Tuning a nanobody against a nucleotidyltransferase domain protein

The target, a nucleotidyltransferase domain protein from Methanomassiliicoccaceae: MPSAKKKIYSIGELKEIVAPVAERYGVAKVYLFGSVARGDYDENSDYDFCIEPGRIQDLLALSGFFQDLRYAVGREIDLVDTKSLKPDFLNAVLSEGVIVYEE

The starting binder, a nanobody (VHH) of 123 residues: QVQLQESGGGLVQAGGSLRLSCAASGQISSSGTMGWFRQAPGKEREFVALISLYYGFTYYADSVQGRFTISRDNAETTVYLQMNSLKPEDTAVYYCAAKGLGISTRAGRYQYWGQGTQVTVSS

Computed backbone of the complex, before any changes:
């Protein structure tokens, strides 16, 4: 439900935008992966984020984080967390991903 | 090779209720998500609701929040959409969808789709 499309932010801009949202929810770490992290995105791309949840311990908090992050970055996102990932995909995120927030 | 089949659509008066079902055959990763989208004539397919398979996390479009409930039968591979307080604006073909990884409200991120079931809400 983010409003009209916003430009794809640089990594440095994303770090600044993501930090207050991640801090509010107590997230331990946020990785950016996928096309934006690789630099092969276009104007219709979504951000792909993977999180280490940190202090997020319930579904209400996860829902609030998902919604607030979507609004903060002004675009649709795909969100995964490290607890739900199989080892092969987790390793891919860790090798390809760019850390945009760490507590 | 996931196949999705919707059921439960039909004609209902405004203020009424319907329950949609989506039966999944094949393997959807526990890291994935199932959801419902809808498309009214002349409009784009829009997000309605999702449920993540690992946590059971649910998320709803604003237009249906408080009226629709998505749920899953853990003993079966079936997802339900309970639709209460239906309005004429809810008239659409409803599609069940599944994705193998993560949570998204964007239809283009879902790999598997059912054929759709018509819901018509008369005023």
């Amino acid at each position: 439900m983010p409003s009209a499309k916003k430009k794809i932010y640089s990594i440095g801009e994303l770090k600044e935008i993501v930090a207050p949202v991640a801090e509010r929810y107590g997230v331990a770490k946020v990785y950016l992966f996928g096309s934006v992290a690789r630099g092969d995105y276009d104007e219709n791309s979504d951000y792909d984020f993977c999180i280490e949840p940190g202090r997020i311990q319930d579904l209400l908090a996860l829902s609030g984080f998902f919604q607030d992050l979507r609004y903060a970055v002004g675009r649709e996102i795909d969100l995964v967390d490290t607890k739900s990932l199989k080892p092969d995909f987790l390793n891919a995120v860790l090798s390809e991903g760019v850390i945009v927030y760490e507590e | 090779q996931v196949q999705l089949q919707e059921s439960g659509g039909g004609l209902v008066q405004a203020g009424g209720s319907l329950r949609l079902s989506c039966a999944a055959s094949g393997q959807i990763s526990s890291s994935g998500t199932m959801g419902w989208f809808r498309q009214a004539p002349g409009k784009e397919r829009e997000f309605v609701a999702l449920i993540s398979l690992y946590y059971g996390f649910t998320y709803y479009a604003d237009s249906v929040q408080g009226r629709f409930t998505i749920s899953r039968d853990n003993a079966e591979t079936t997802v339900y959409l309970q639709m209460n307080s239906l309005k004429p604006e809810d008239t659409a073909v409803y599609y069940c969808a599944a994705k193998g990884l993560g949570i998204s409200t964007r239809a283009g991120r879902y790999q598997y789709w059912g054929q759709g079931t018509q819901v018509t809400v008369s005023s």

Residues are numbered sequentially along each chain, not by an antibody scheme. All structures and binding outcomes here were computed, and none was measured.

The site combined a helical face of the target (Leu62, Ser63, Phe66, Gln67, Arg70), a strand running from Glu76 to Asp81, and a loop around Ser84, with Asp46, Asp48 and Phe89 alongside. The binder's CDR2 met the helix and reached Asp81 and Ser84, CDR1 touched the Ser84 loop, and CDR3 lay along the strand and faced the aspartates. Each step tested a mutation in the parent, meaning the best design up to that point.

Step 1. In the p.Tyr59Thr variant, predicted binding was weaker than in the parent. The binder's Tyr59, in CDR2, had rested against target Phe66 and Gln67 and hydrogen-bonded to Arg70. The variant could not be placed with confidence, so its contacts were unknown. Threonine also has a hydroxyl, but probably lacked the reach and the broad ring needed to cover this stretch of helix.

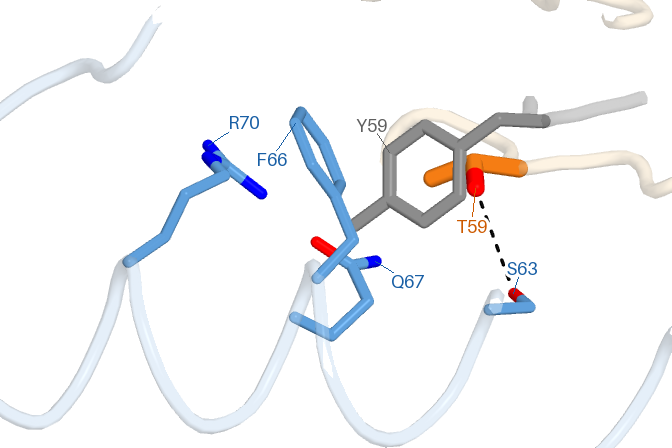
The p.Tyr59Thr mutation near Phe66, Gln67 and Arg70, with the old side chain in gray, the new one in orange and target residues in blue. These views use one predicted model apiece and draw its polar contacts as dashes; the text follows the consensus of the predictions, so the two can differ.

Step 2. The p.Phe57Tyr variant, set against the parent, was predicted to be a much weaker binder. Phe57 in CDR2 had lain against Leu62 and Ser63 of the target helix, and no reliable pose emerged for the tyrosine. The only chemical difference was a hydroxyl, which suggested that the spot had either no room for it or no partner to repay its loss of water.

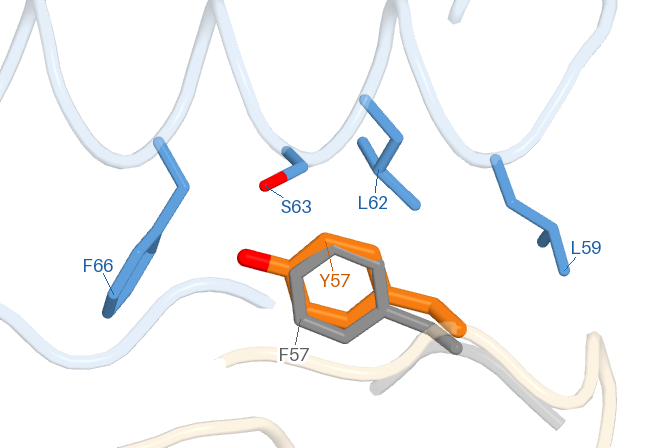
The p.Phe57Tyr mutation beside target Leu59, Leu62, Ser63 and Phe66.

Step 3. With p.Thr58Asp in place, the binder was expected to hold the target far more loosely. Thr58 in CDR2 had only grazed target Ser63, and the variant's pose was uncertain, so the contacts did not explain the loss. One possibility was that aspartate disturbed the backbone that positioned the binder's Phe57 and Tyr59 on either side.

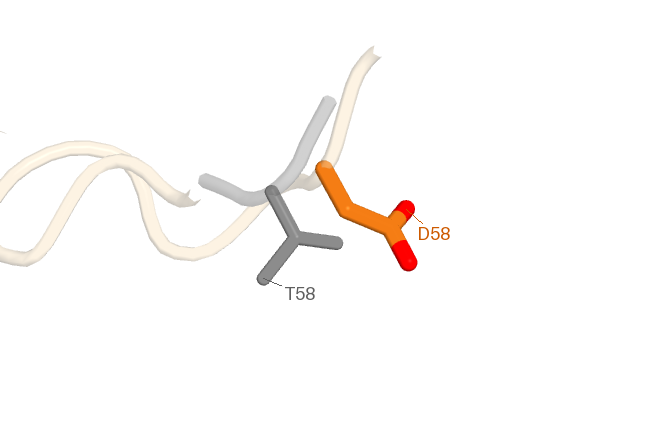
The p.Thr58Asp mutation, with no target residue near enough to be drawn.

Step 4. When p.Tyr55Val was put into the binder, predicted affinity fell sharply. Tyr55 in CDR2 had both leaned on target Asp81 and hydrogen-bonded to it. No trustworthy complex was obtained with valine, whose short hydrocarbon side chain could presumably neither span the gap nor satisfy a carboxylate.

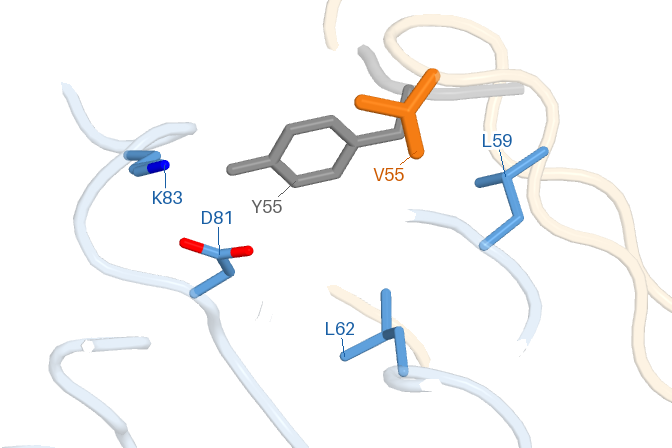
The p.Tyr55Val mutation near target Leu59, Leu62, Asp81 and Lys83.

Step 5. Introducing p.Ser31Leu greatly lowered the computed affinity. Ser31 in CDR1 had formed a hydrogen bond to the backbone of target Ser84, and the variant found no dependable pose. A leucine side chain cannot form hydrogen bonds, so it may have left that part of the target loop without a polar partner.

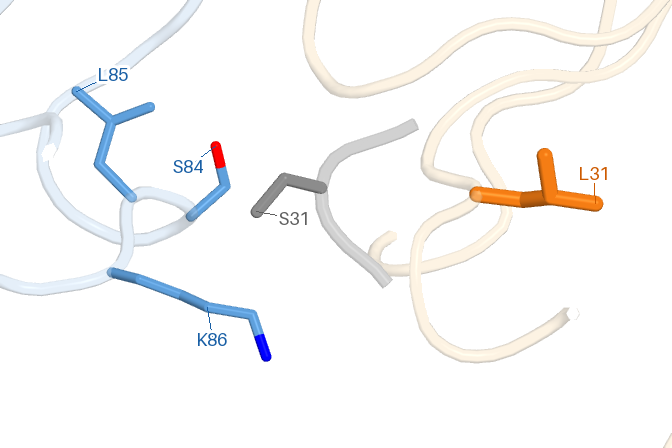
The p.Ser31Leu variant laid onto the parent's pose, beside target Ser84, Leu85 and Lys86.

Step 6. In the p.Arg109Leu variant, modelled binding was far weaker than in the parent. Arg109 in CDR3 had formed salt bridges with target Asp46, Asp48 and Asp78, and had also lain against Asp78. The variant's placement was unreliable. The likely cause was that leucine offered a greasy surface to an acidic cluster that arginine had matched in charge.

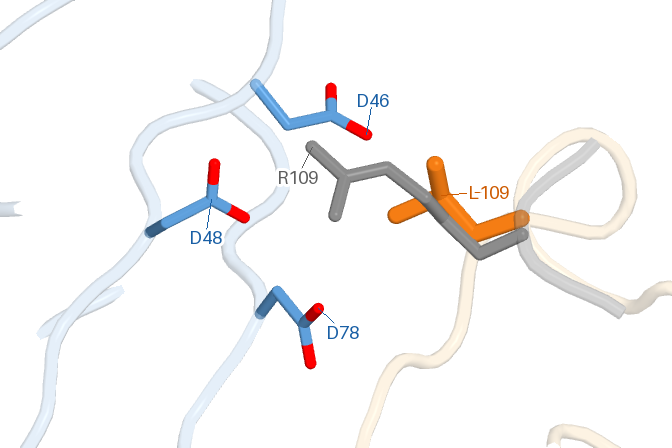
The p.Arg109Leu mutation facing target Asp46, Asp48 and Asp78.

Step 7. Compared with the parent, p.Ser31Met was predicted to be a much poorer binder, and its pose was in doubt. Methionine is more flexible than leucine, but it too is a poor substitute for the hydroxyl that had engaged the backbone of target Ser84. Flexibility apparently did not make a nonpolar side chain acceptable here.

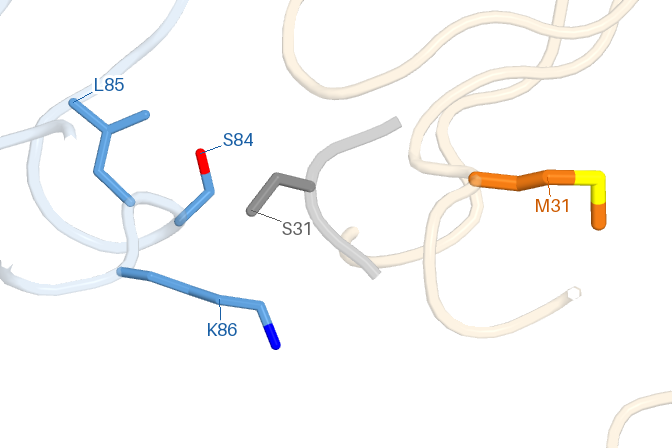
The p.Ser31Met variant laid onto the parent's pose, next to target Ser84, Leu85 and Lys86.

Step 8. Once it carried p.Tyr54Arg, the binder was expected to grip the target much less tightly. The ring of Tyr54 in CDR2 had rested on target Ser84, whereas the arginine variant had no convincing pose. Losing the flat ring may have been the cost, perhaps made worse by a positive charge near target Lys83.

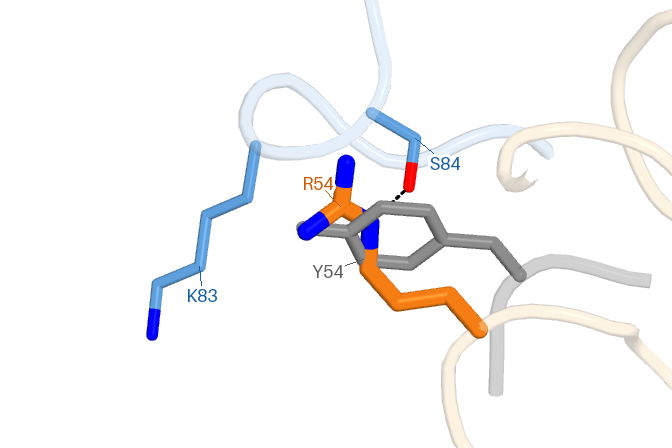
The p.Tyr54Arg mutation beside target Lys83 and Ser84.

Step 9. When p.Gly102Val entered the binder, predicted affinity dropped steeply. Gly102 in CDR3 had skimmed Asp78, Leu79 and Val80 of the target strand, and the variant could not be positioned reliably. Glycine has no side chain and allows unusual backbone angles. Valine may have crowded the strand or bent the loop, straining the backbone hydrogen bond between the binder's Ile103 and target Leu79.

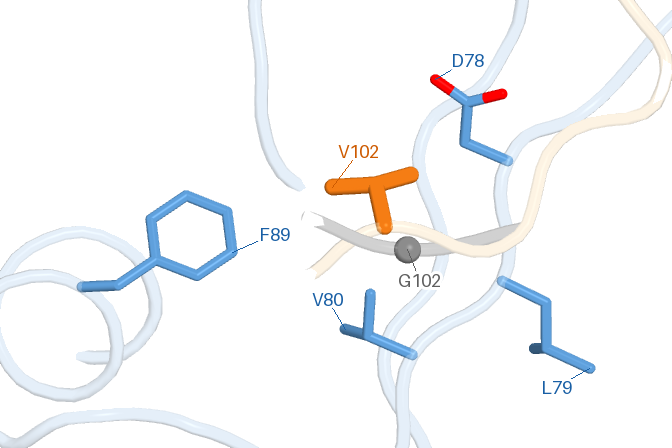
The p.Gly102Val mutation near target Asp78, Leu79, Val80 and Phe89.

Step 10. Introducing p.Ser104Thr left the computed affinity about where it was. Ser104 in CDR3 had made only light contact with target Ile77 and Asp78, while threonine hydrogen-bonded to the Ile77 backbone and settled against Asp78. These added contacts brought no clear benefit, so the starting design remained the parent.

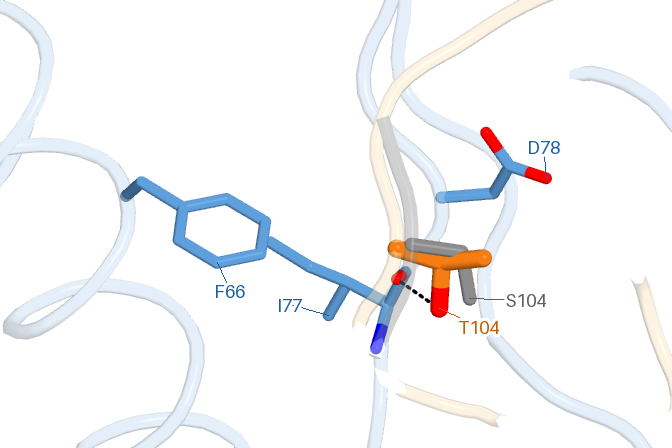
The p.Ser104Thr mutation beside target Phe66, Ile77 and Asp78.

Step 11. In the p.Leu101His variant, predicted binding was stronger than in the parent. Leu101 in CDR3 had touched target Val80 and Phe89. Histidine kept Phe89 but exchanged Val80 for Leu85, and the binder's Ser31 also came to rest on Leu85. A flat, partly polar ring may have suited this hydrophobic patch at the edge of a loop better than a branched chain did. The variant became the new parent.

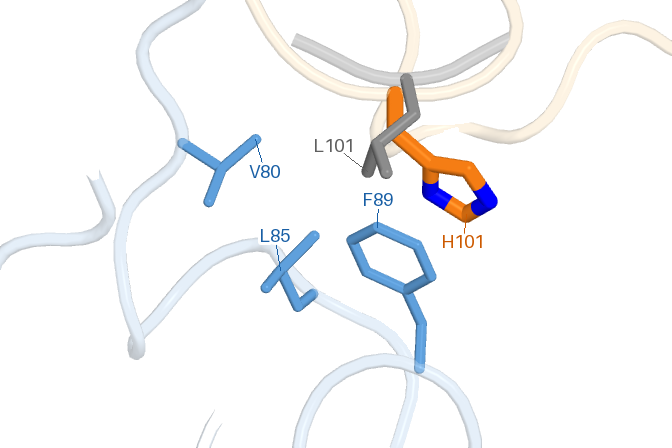
The p.Leu101His mutation among target Val80, Leu85 and Phe89.

Step 12. The p.Thr105Ile variant, set against that parent, was predicted to be a much stronger binder. Thr105 in CDR3 had lain on target Phe66 and hydrogen-bonded to Glu76, whereas isoleucine packed against both and gave up the hydrogen bond. Elsewhere, the binder's Phe57 lost its packing on Phe66, as did Tyr59 on Gln67. Isoleucine keeps threonine's branched shape while adding hydrocarbon, and better burial beside Phe66 probably outweighed these losses. The mutation was carried forward with His101.

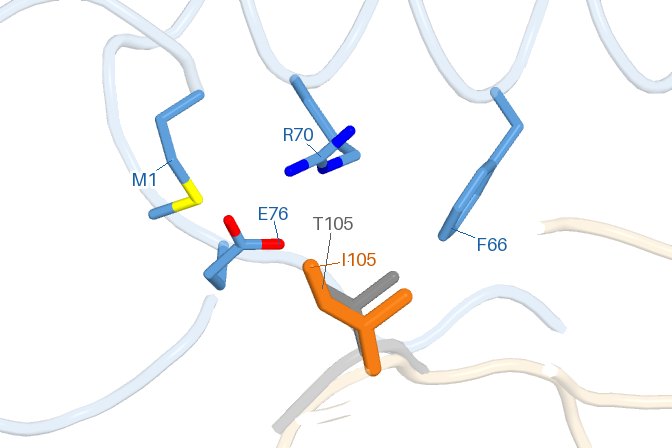
The p.Thr105Ile mutation near target Phe66, Arg70 and Glu76.

Step 13. With p.Arg106Thr, the binder was expected to hold the target more tightly. Arg106 in CDR3 had lain against target Asp46 and Glu76 and formed a salt bridge with Asp46, but it also sat close to the positive charge of target Lys5. Threonine touched Asp46 and hydrogen-bonded to it, while the binder's Arg109 lost its own salt bridge to that residue. Relief of the repulsion from Lys5 plausibly counted for more than the lost ion pairs. Thr106 joined His101 and Ile105 in the parent.

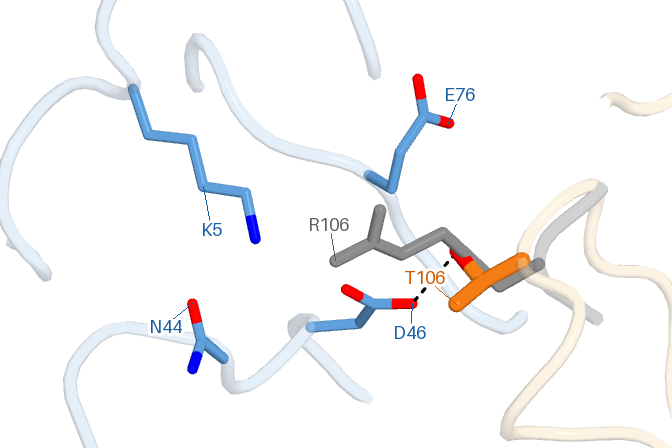
The p.Arg106Thr mutation near target Lys5, Asp46 and Glu76.

Step 14. When p.Thr106Ser was put into this parent, predicted affinity held roughly steady. Serine kept the hydrogen bond to target Asp46 but not the packing. Elsewhere, the binder's Ser30 gained a hydrogen bond to Lys86, and Arg109 recovered its salt bridge with Asp46. A small, uncharged side chain with a hydroxyl seemed sufficient at this position, and Thr106 stayed.

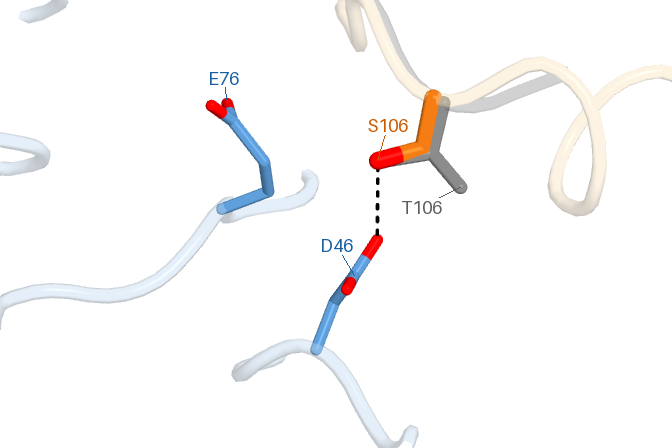
The p.Thr106Ser mutation beside target Asp46 and Glu76.

Step 15. Introducing p.Ser31Glu kept the computed affinity near that of the parent. In place of serine's hydrogen bond to the target Ser84 backbone, glutamate bonded to the Lys86 backbone and lay along Leu85 and Lys86. Size alone therefore seemed unlikely to explain the leucine and methionine results, although those came from an earlier parent. A longer side chain could apparently fit if it found a suitable polar partner. Ser31 was retained.

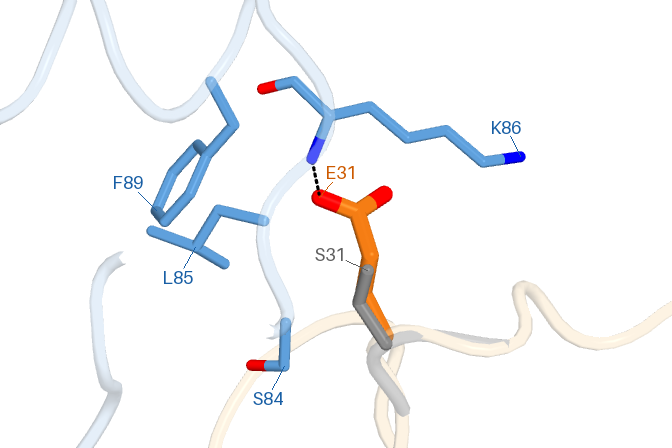
The p.Ser31Glu mutation alongside target Ser84, Leu85, Lys86 and Phe89.

Step 16. In the p.Tyr54Phe variant, modelled binding was about as strong as in the parent. Phenylalanine rested on target Lys83 and Ser84 just as tyrosine did in this parent, and the binder's Arg109 regained its salt bridge with Asp46. Together with the arginine result, this suggested that position 54 relied on its ring and could spare the hydroxyl. The parent was unchanged.

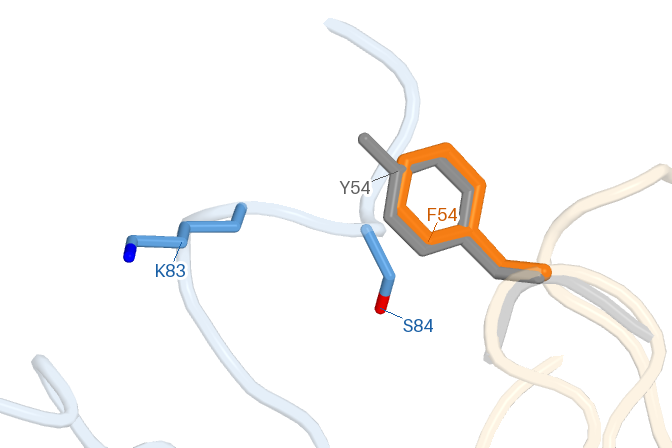
The p.Tyr54Phe mutation against target Lys83 and Ser84.

Step 17. Relative to the parent, p.Arg109His was predicted to be a far weaker binder. Arginine had hydrogen-bonded to the backbone of target Asp46 and formed salt bridges with Asp48 and Asp78. Histidine hydrogen-bonded to Asp46 and touched Asp46 and Asp78, but made no salt bridge. It is shorter and mostly uncharged at neutral pH, so this result, like the leucine one, pointed to a need for a long, positive side chain.

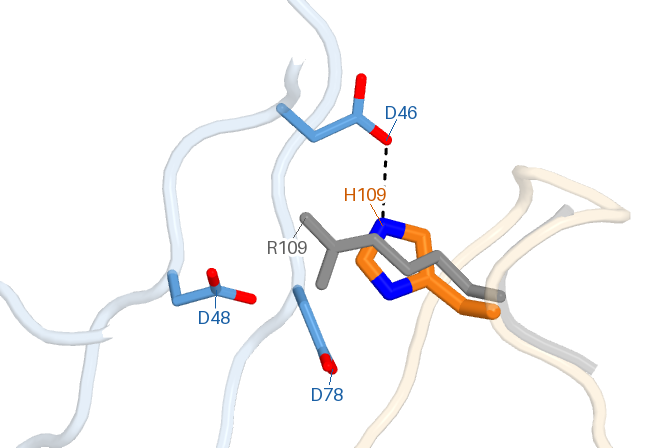
The p.Arg109His mutation facing target Asp46, Asp48 and Asp78.

Step 18. Once it carried p.Ser31Lys, the binder was expected to bind much more loosely. Lysine replaced the hydrogen bond to the target Ser84 backbone with one to the Lys83 backbone, and lay against Ser84. The binder's Tyr55 gained contact with Leu62, while Phe57 lost contact with Leu59. Since glutamate had been tolerated, charge was a plausible cause, as the target loop already carried positive Lys83 and Lys86.

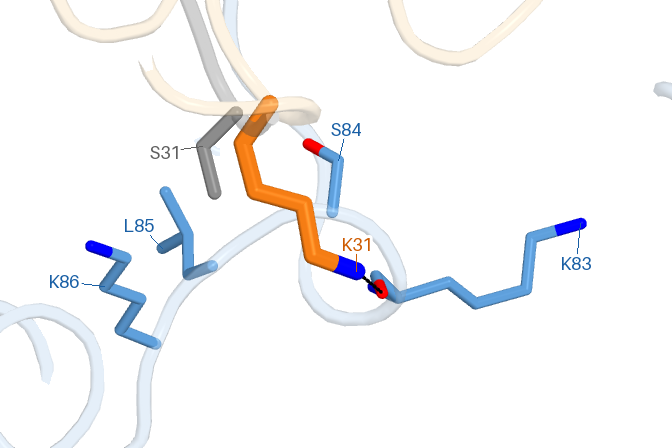
The p.Ser31Lys mutation near target Lys83, Ser84, Leu85 and Lys86.

Step 19. When p.Ile103Gln was put into the binder, predicted affinity fell. Ile103 in CDR3 had packed against target Phe66 while its backbone hydrogen-bonded to that of Leu79. Glutamine preserved the backbone bond but lost Phe66, and a new contact between the binder's Tyr55 and target Leu62 evidently did not compensate. The polar amide was probably a poor match for the aromatic surface, and Ile103 stayed.

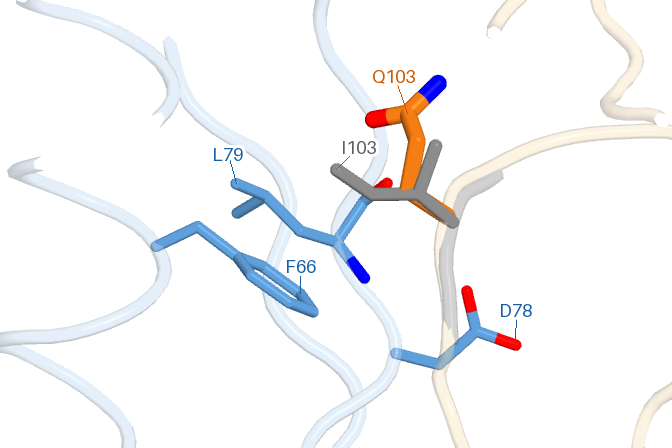
The p.Ile103Gln mutation beside target Phe66, Asp78 and Leu79.

The best design overall was the one from step 13, combining p.Leu101His, p.Thr105Ile and p.Arg106Thr, all in CDR3. It was predicted to bind far better than the starting design, and its interface was modelled with confidence.

Its sequence: QVQLQESGGGLVQAGGSLRLSCAASGQISSSGTMGWFRQAPGKEREFVALISLYYGFTYYADSVQGRFTISRDNAETTVYLQMNSLKPEDTAVYYCAAKGHGISITAGRYQYWGQGTQVTVSS

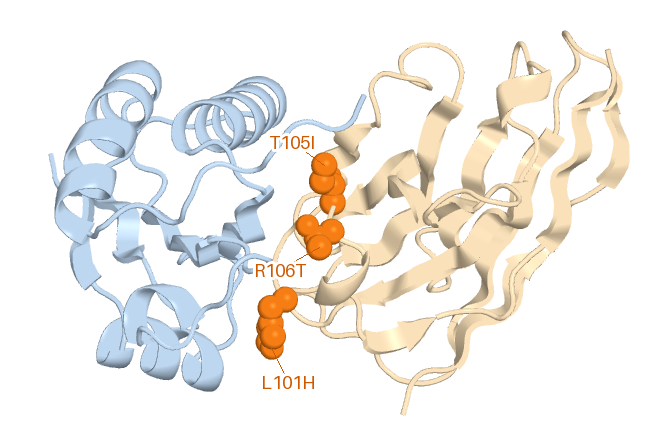
The whole final complex, with the target in pale blue, the binder in pale orange and the side chains that differ from the start as orange spheres.

For this target, the predictions favored hydrophobic cover on the helix and well-matched charges around it. Target Phe66 was best met by isoleucines at binder positions 103 and 105 together with Tyr59, while Phe57 covered Leu59, Leu62 and Ser63. Along the strand, the favored arrangement kept Gly102, the backbone pairing of position 103 with target Leu79, and Tyr55 bonded to target Asp81. Histidine was preferred to leucine at 101, against target Phe89.

Target Asp48 and Asp78 called for the binder's Arg109. Lys99 also paired with Asp78, but was never varied. Serine or threonine suited positions 104 and 106, tyrosine or phenylalanine suited 54, and serine or glutamate suited 31. The predictions argued against positive charge near target lysines (binder positions 31, 54 and 106), nonpolar side chains at 31, aspartate at 58, a hydroxyl on the ring at 57, and small replacements for Tyr55 or Tyr59.